Substitutions in an antibody Fv directed at Profilin-A

Target, Profilin-A (residues unprefixed): SWQAYVDDQLVGTGHVIGAAIIGHDGNVWASKNLSLKAGEGAKIVNGFKDSASVLSGGIFVDGQKYLTIKADDKSIYGKKGAGGVVLVKTGQSVLIGHYNETIQPGQATTVVEKLADYLRENGY

Starting Fv (heavy chain H: and light chain L:, each numbered sequentially): VH: EVQLVQSGAEVKKPGSSVKVSCKASGYTFTKHPMHWVRQAPGQGLEWIGEIKPEDGKTNYNQKFKDRATLTVDKSTSTAYMELSSLRSEDTAVYYCARLGLDPPGPDGLIIWGQGTLVTVSS VL: DIQMTQSPSSVSASVGDRVTITCKASQGILKLLAWYQQKPGKSPKLLIYAASNLGSGVPSRFSDSGSGTDFTLTISSLQPEDFATYFCQQPLERPWTFGGGTKVEIK

All structures and outcomes described here come from computational predictions of the interface, and none is measured.

The first candidate carries H:K31->Y in CDR-H1. The starting design, which serves as the initial template, has no reliable placement on the target, so the lysine has no assignable partner. With this substitution, predicted affinity holds steady. The placement stays uncertain, and trading a positive charge for an aromatic ring brings no evident benefit.

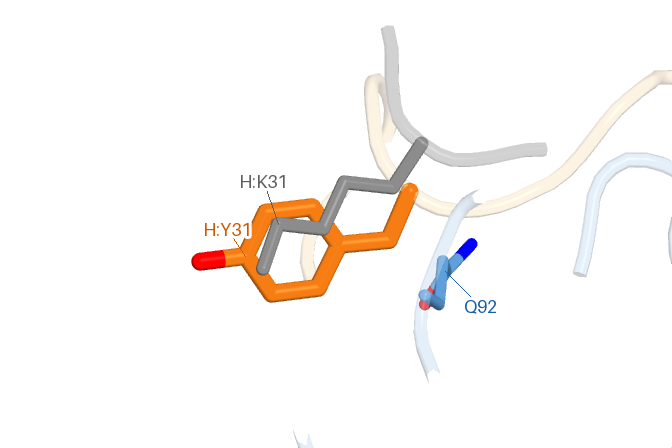
H:K31->Y near target Q92, with the old side chain in gray, the new one in orange and the target residue in blue. Each close-up shows one of several predicted models, with close polar atoms joined by dashes; the text follows the consensus of the predictions, so the two can differ.

The next candidate combines H:H32->Y + H:E54->K + H:D55->N + L:L32->I, at positions in CDR-H1, CDR-H2 and CDR-L1 whose contacts are unknown. Against the target, the set makes for an essentially unchanged binder in the prediction. CDR-H2 loses two acidic groups and gains a basic one, but no definite binding mode emerges, and the template is kept.

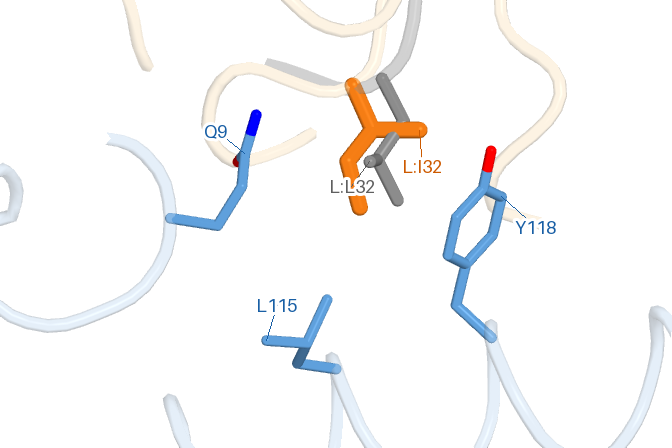
L:L32->I with target Q9, L115 and Y118.

H:K31->N + H:P103->Y + L:L32->F + L:N53->I alters CDR-H1, CDR-H3, CDR-L1 and CDR-L2, again at residues without established partners. For this combination, the computed verdict on binding is unfavorable. The complex remains poorly defined, so contacts cannot explain the loss, and no single substitution can be blamed.

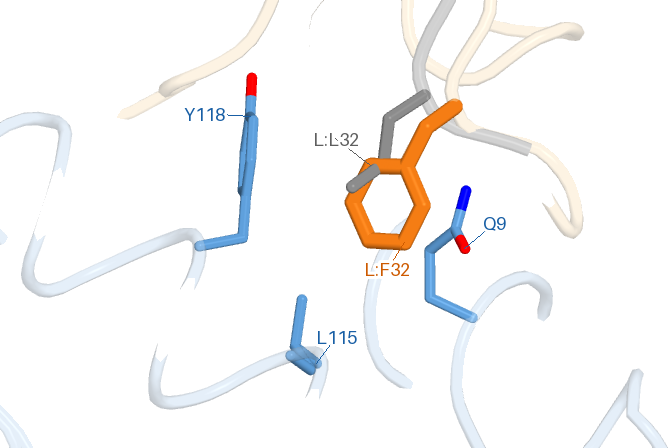
L:L32->F with target Q9, L115 and Y118.

L:L92->M replaces a CDR-L3 leucine whose contacts are undetermined. Modelled binding moves neither up nor down relative to the template. Methionine is also hydrophobic, though unbranched and more flexible, and it leaves the docking unresolved.

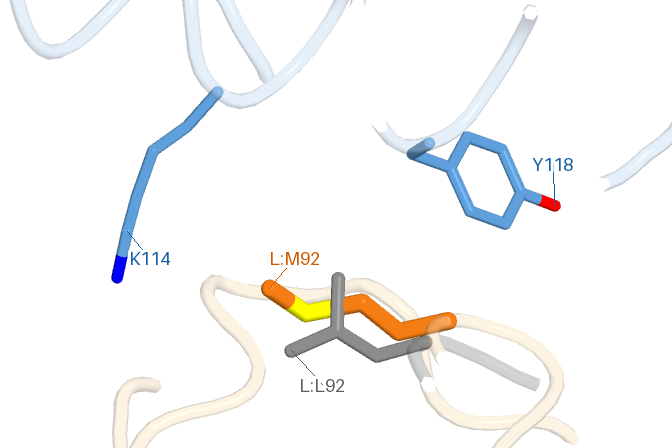
L:L92->M with target K114 and Y118.

Also in CDR-L3, L:W96->L removes a large indole ring with no assigned partner. Predicted binding after the substitution is about the same. The Fv is no more firmly placed with the smaller leucine, and the template keeps its tryptophan.

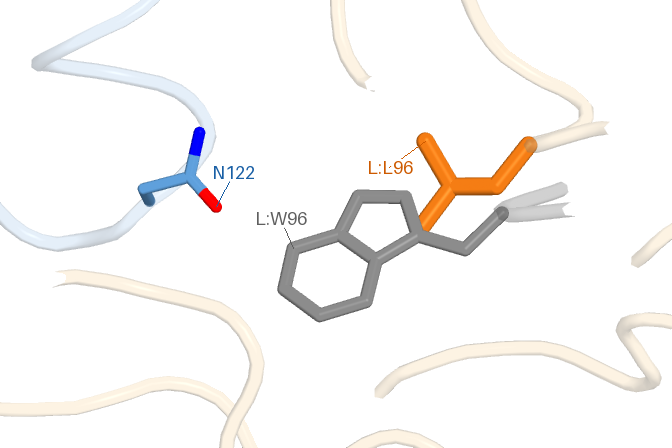
L:W96->L with target N122.

L:A50->S adds a hydroxyl to a small CDR-L2 residue of unknown role. With the binder modified in this way, its computed affinity stays level. Serine can form hydrogen bonds, but the orientation is too uncertain to identify any with the target.

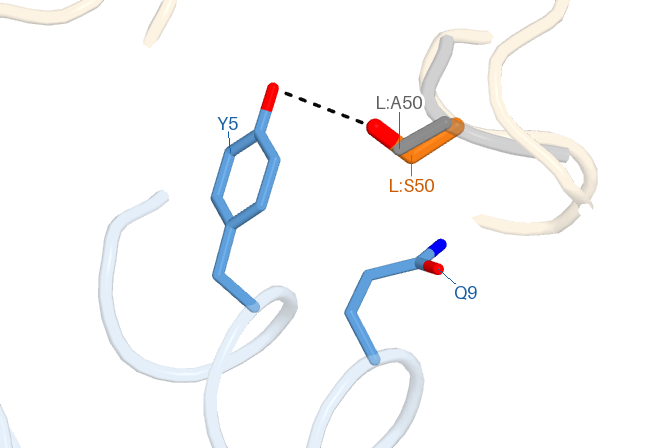
L:A50->S with target Y5 and Q9.

L:P91->I exchanges a CDR-L3 proline, whose partners are undefined, for a branched hydrophobic residue. This makes for a binder predicted to be much like the template. Lifting the backbone restraint of proline does not settle the complex, and the substitution is not retained.

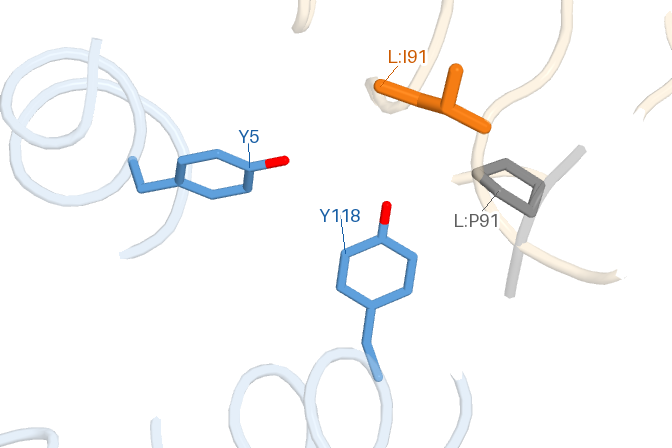
L:P91->I with target Y5 and Y118.

H:L99->Q + L:K31->T + L:A50->Q + L:N53->K spans CDR-H3, CDR-L1 and CDR-L2, where no contacts can be assigned. Taking the four together, the predicted verdict is neutral. These polar replacements yield no trustworthy arrangement on the target, and the starting design remains the template.

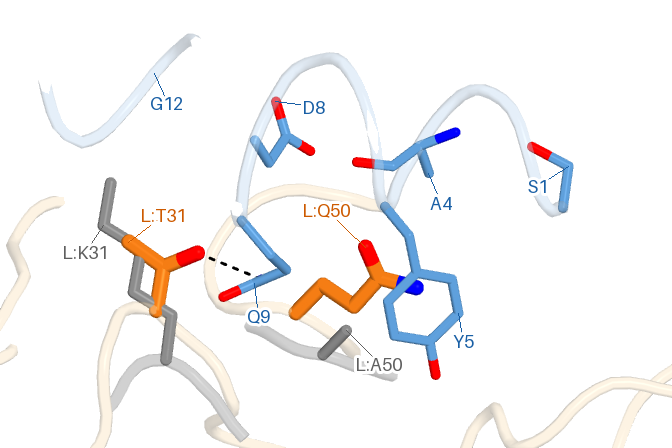
L:A50->Q + L:K31->T with target S1, A4, Y5, D8, Q9 and G12.

H:L101->I swaps a CDR-H3 leucine of undetermined contacts for its isomer. According to the model, binding probably moves downward. Branching closer to the backbone might constrain the loop, but there is no dependable interface against which to check this.

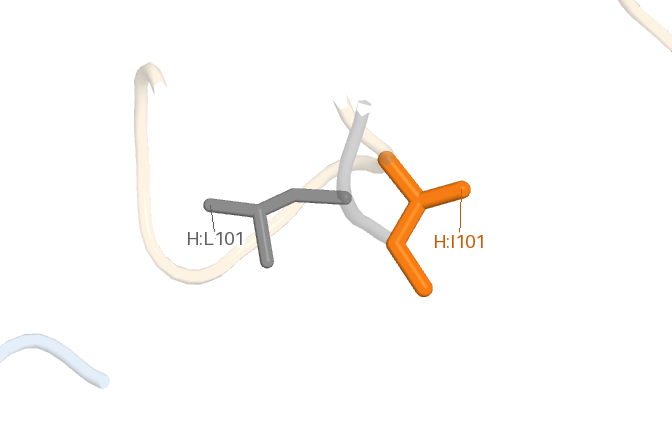
H:L101->I, with the old binder overlaid on the new pose and no target residue near enough to draw.

H:G105->F puts an aromatic ring on a CDR-H3 glycine that has no established partner. Binding after this substitution is predicted to be reduced, and the template stands. The placement is still unclear, although the loop may need the small size or backbone freedom of glycine.

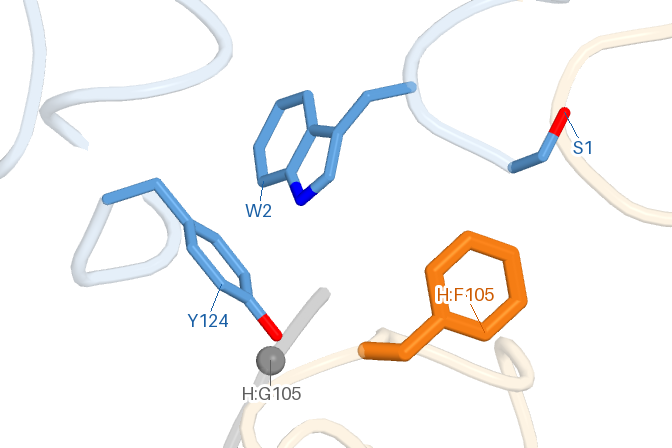
H:G105->F with target S1, W2 and Y124, the old binder overlaid on the new pose.

H:P104->R replaces the neighboring proline, likewise without assignable contacts. Through this substitution the predicted affinity rises, and the candidate becomes the template. The Fv now takes a definite position, in which H:R104 only grazes target S1 and W2 and forms a backbone-to-backbone hydrogen bond with W2. With so little side-chain contact, the gain may owe more to removing proline, which restricts the loop and lacks an amide hydrogen, than to adding a charge.

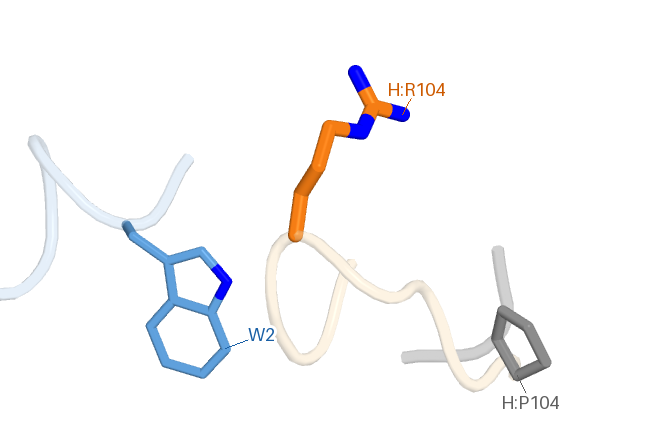
H:P104->R with target W2, the old binder overlaid on the new pose.

The next candidate is H:L101->Y + H:R104->Q + L:L32->Q + L:R94->Q. In the template, H:L101 rests against target Y124, H:R104 brushes S1 and W2, L:L32 lies against Q9 and Y118, and L:R94 lightly meets E121 and N122. The set makes for a far worse binder in the prediction and is discarded. The defined binding mode disappears. Making L:L32 polar plausibly weakens packing on the Y118 ring, but its effect cannot be separated from the other three.

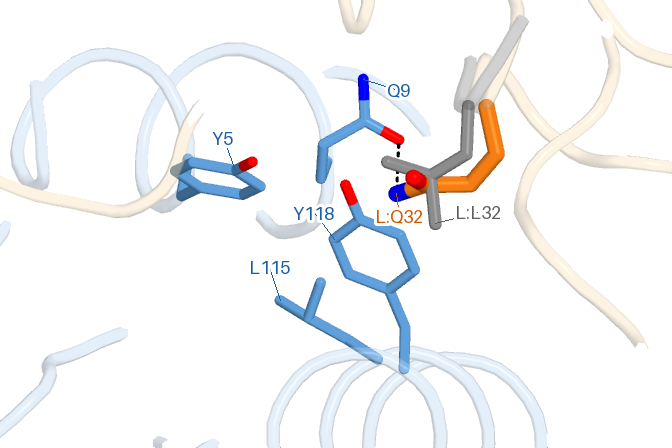
L:L32->Q with target Y5, Q9, L115 and Y118.

H:P106->F alters a CDR-H3 proline that nestles among target Y5, L119 and Y124 and hydrogen-bonds to Y5 through its backbone. Here the computed verdict is unfavorable, and proline stays. The candidate cannot be placed reliably, suggesting that this site suits a compact, rigid ring better than a projecting aromatic one.

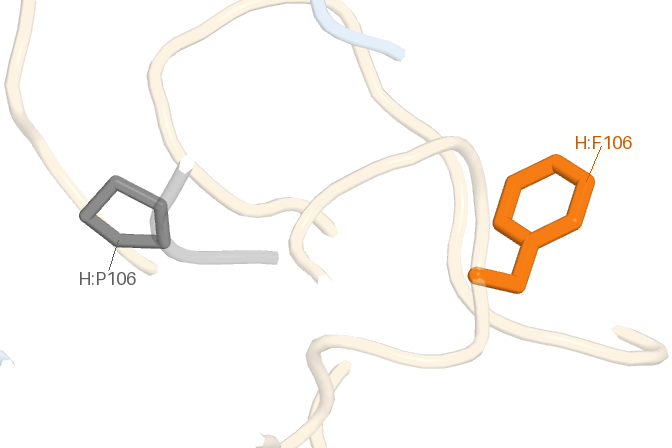
H:P106->F, with the old binder overlaid on the new pose and no target residue near enough to draw.

H:L101->P + H:R104->P + H:G105->S + L:P91->I changes both CDR3 loops. Beforehand, H:L101 contacts target Y124 and L:P91 contacts Y118, while H:R104 skims S1 and W2, and H:G105 skims W2 and Y124. Modelled binding moves sharply downward from the template. No clear docking survives. Adding two prolines and removing a glycine could reshape CDR-H3, though the change beside Y118 may also contribute.

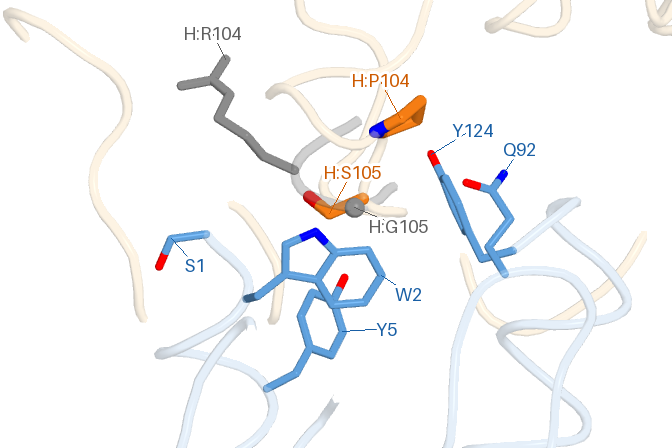
H:G105->S + H:R104->P with target S1, W2, Y5, Q92 and Y124.

H:L101->R replaces only the leucine that lies against target Y124. Predicted binding after the substitution is improved, and this candidate becomes the template. The arginine hydrogen-bonds to the backbone of G123, and H:P106 gains packing against N122. A long hydrogen-bond donor appears well suited to the carbonyl groups at the target's C-terminal end, with which leucine and isoleucine side chains cannot bond.

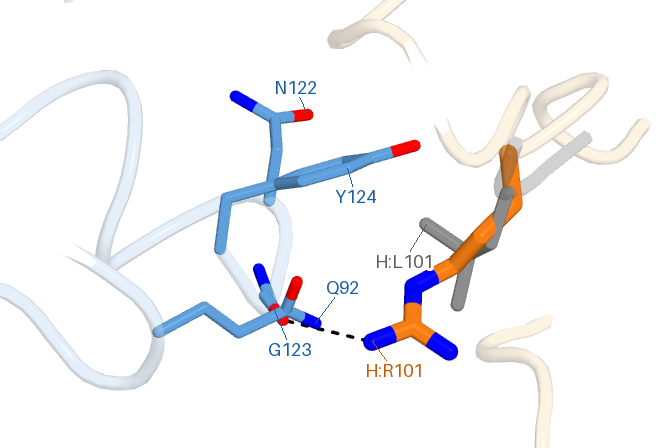
H:L101->R with target Q92, N122, G123 and Y124.

In H:K52->R + H:D55->N + H:P103->D + H:I110->D, which spans CDR-H2 and CDR-H3, the only original residue with a persistent contact is H:P103, whose backbone bonds to target W2. With the binder so modified, computed affinity rises, and all four substitutions enter the template. H:R52 hydrogen-bonds to the backbone of E121, H:D103 keeps the bond to W2, and H:N55 and H:D110 make no lasting contact. The backbone bond between H:R104 and W2 is lost, as is the packing of H:P106 on L119 and of L:A50 on Y5. The reach of the new guanidinium group is a plausible source of the gain, but no candidate isolates it.

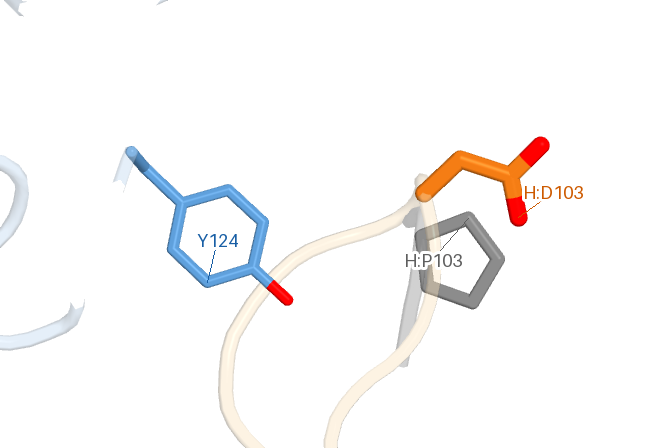
H:P103->D with target Y124.

H:R104->F replaces an arginine that makes only glancing contact with target S1, W2 and Y5. It makes for a better predicted binder and is carried forward. The phenylalanine packs against S1 and W2, and its backbone hydrogen-bonds to Y5. Meanwhile H:L99 loses its packing on N122, H:R101 its bond to G123, and H:D103 its bond to W2. Seating a flat, nonpolar ring by the N-terminal tryptophan seems to outweigh these losses.

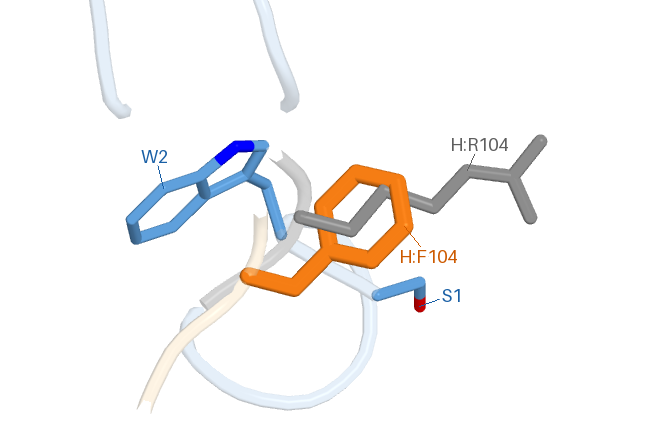
H:R104->F with target S1 and W2.

H:G105->P stiffens the loop at a glycine that lightly touches target Y5 and Y124. For this substitution the predicted verdict is unfavorable, and the template is kept. Proline packs against S1, W2 and Y5, H:R52 gains a bond to the R120 backbone, H:L99 meets N122 again, and the H:F104 backbone bonds to Y124. However, H:R101 loses its hydrogen bonds to the N122 backbone and to Y124, along with its packing on Y124. The added contacts apparently do not repay the loss of this C-terminal hold. As with phenylalanine at this position, the result suggests that the loop depends on glycine.

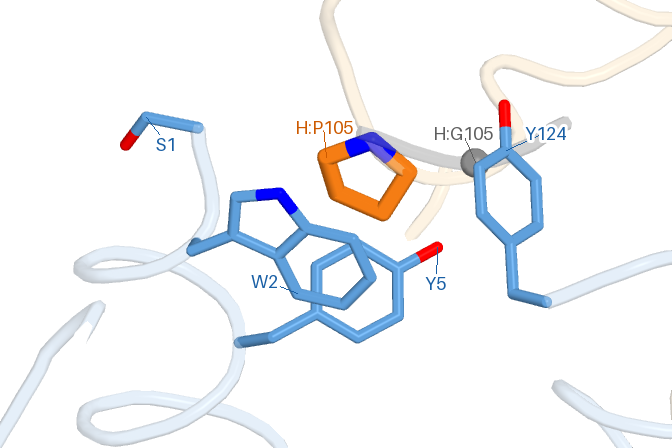
H:G105->P with target S1, W2, Y5 and Y124.

The best design overall differs from the start by H:K52->R + H:D55->N + H:L101->R + H:P103->D + H:P104->F + H:I110->D, with the light chain unchanged. It is predicted to bind far better than the starting Fv, and its interface is modelled with moderate confidence.

Final Fv: VH: EVQLVQSGAEVKKPGSSVKVSCKASGYTFTKHPMHWVRQAPGQGLEWIGEIRPENGKTNYNQKFKDRATLTVDKSTSTAYMELSSLRSEDTAVYYCARLGRDDFGPDGLDIWGQGTLVTVSS VL: DIQMTQSPSSVSASVGDRVTITCKASQGILKLLAWYQQKPGKSPKLLIYAASNLGSGVPSRFSDSGSGTDFTLTISSLQPEDFATYFCQQPLERPWTFGGGTKVEIK

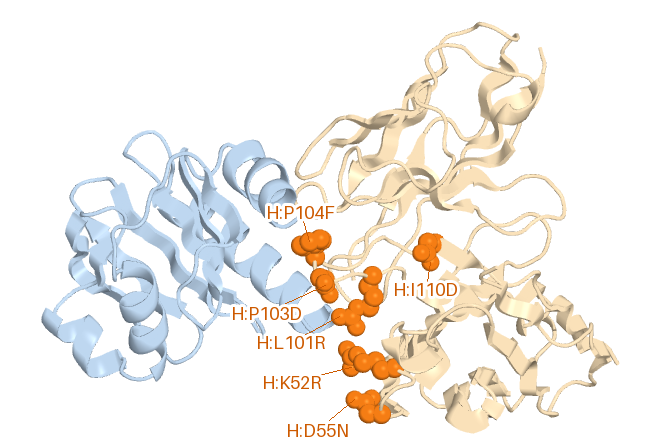
The final complex, with the target in pale blue, the binder in pale orange and the side chains that differ from the start as orange spheres.

The predictions favor a binder that engages both ends of Profilin-A through CDR-H3. They favor an aromatic ring at H:F104 against target S1 and W2, and a long hydrogen-bond donor at H:R101 for the N122 backbone and Y124, supported by a bond from the H:D102 backbone to Y124. The loop fares best with flexible H:G105 followed by compact H:P106, which packs against Y118, N122 and Y124. From CDR-H2, H:R52 supplies another long donor to the E121 backbone, although its benefit is seen only in combination.

The light chain covers the target's terminal helices mostly with nonpolar side chains. L:L30 lies on V111, K114 and L115, L:L32 on Q9 and Y118, L:P91 on Y118, and L:L92 on K114, while the backbones of L:G28 and L:K31 bond to K114 and Q9, respectively. Neutral results obtained before the Fv has a defined placement say little about what these positions tolerate. The predictions disfavor proline in place of H:F104, phenylalanine or proline in place of H:G105, and phenylalanine in place of H:P106. Less certainly, since the evidence comes from combined substitutions, they also argue against making L:L32 polar or putting proline in place of H:R101.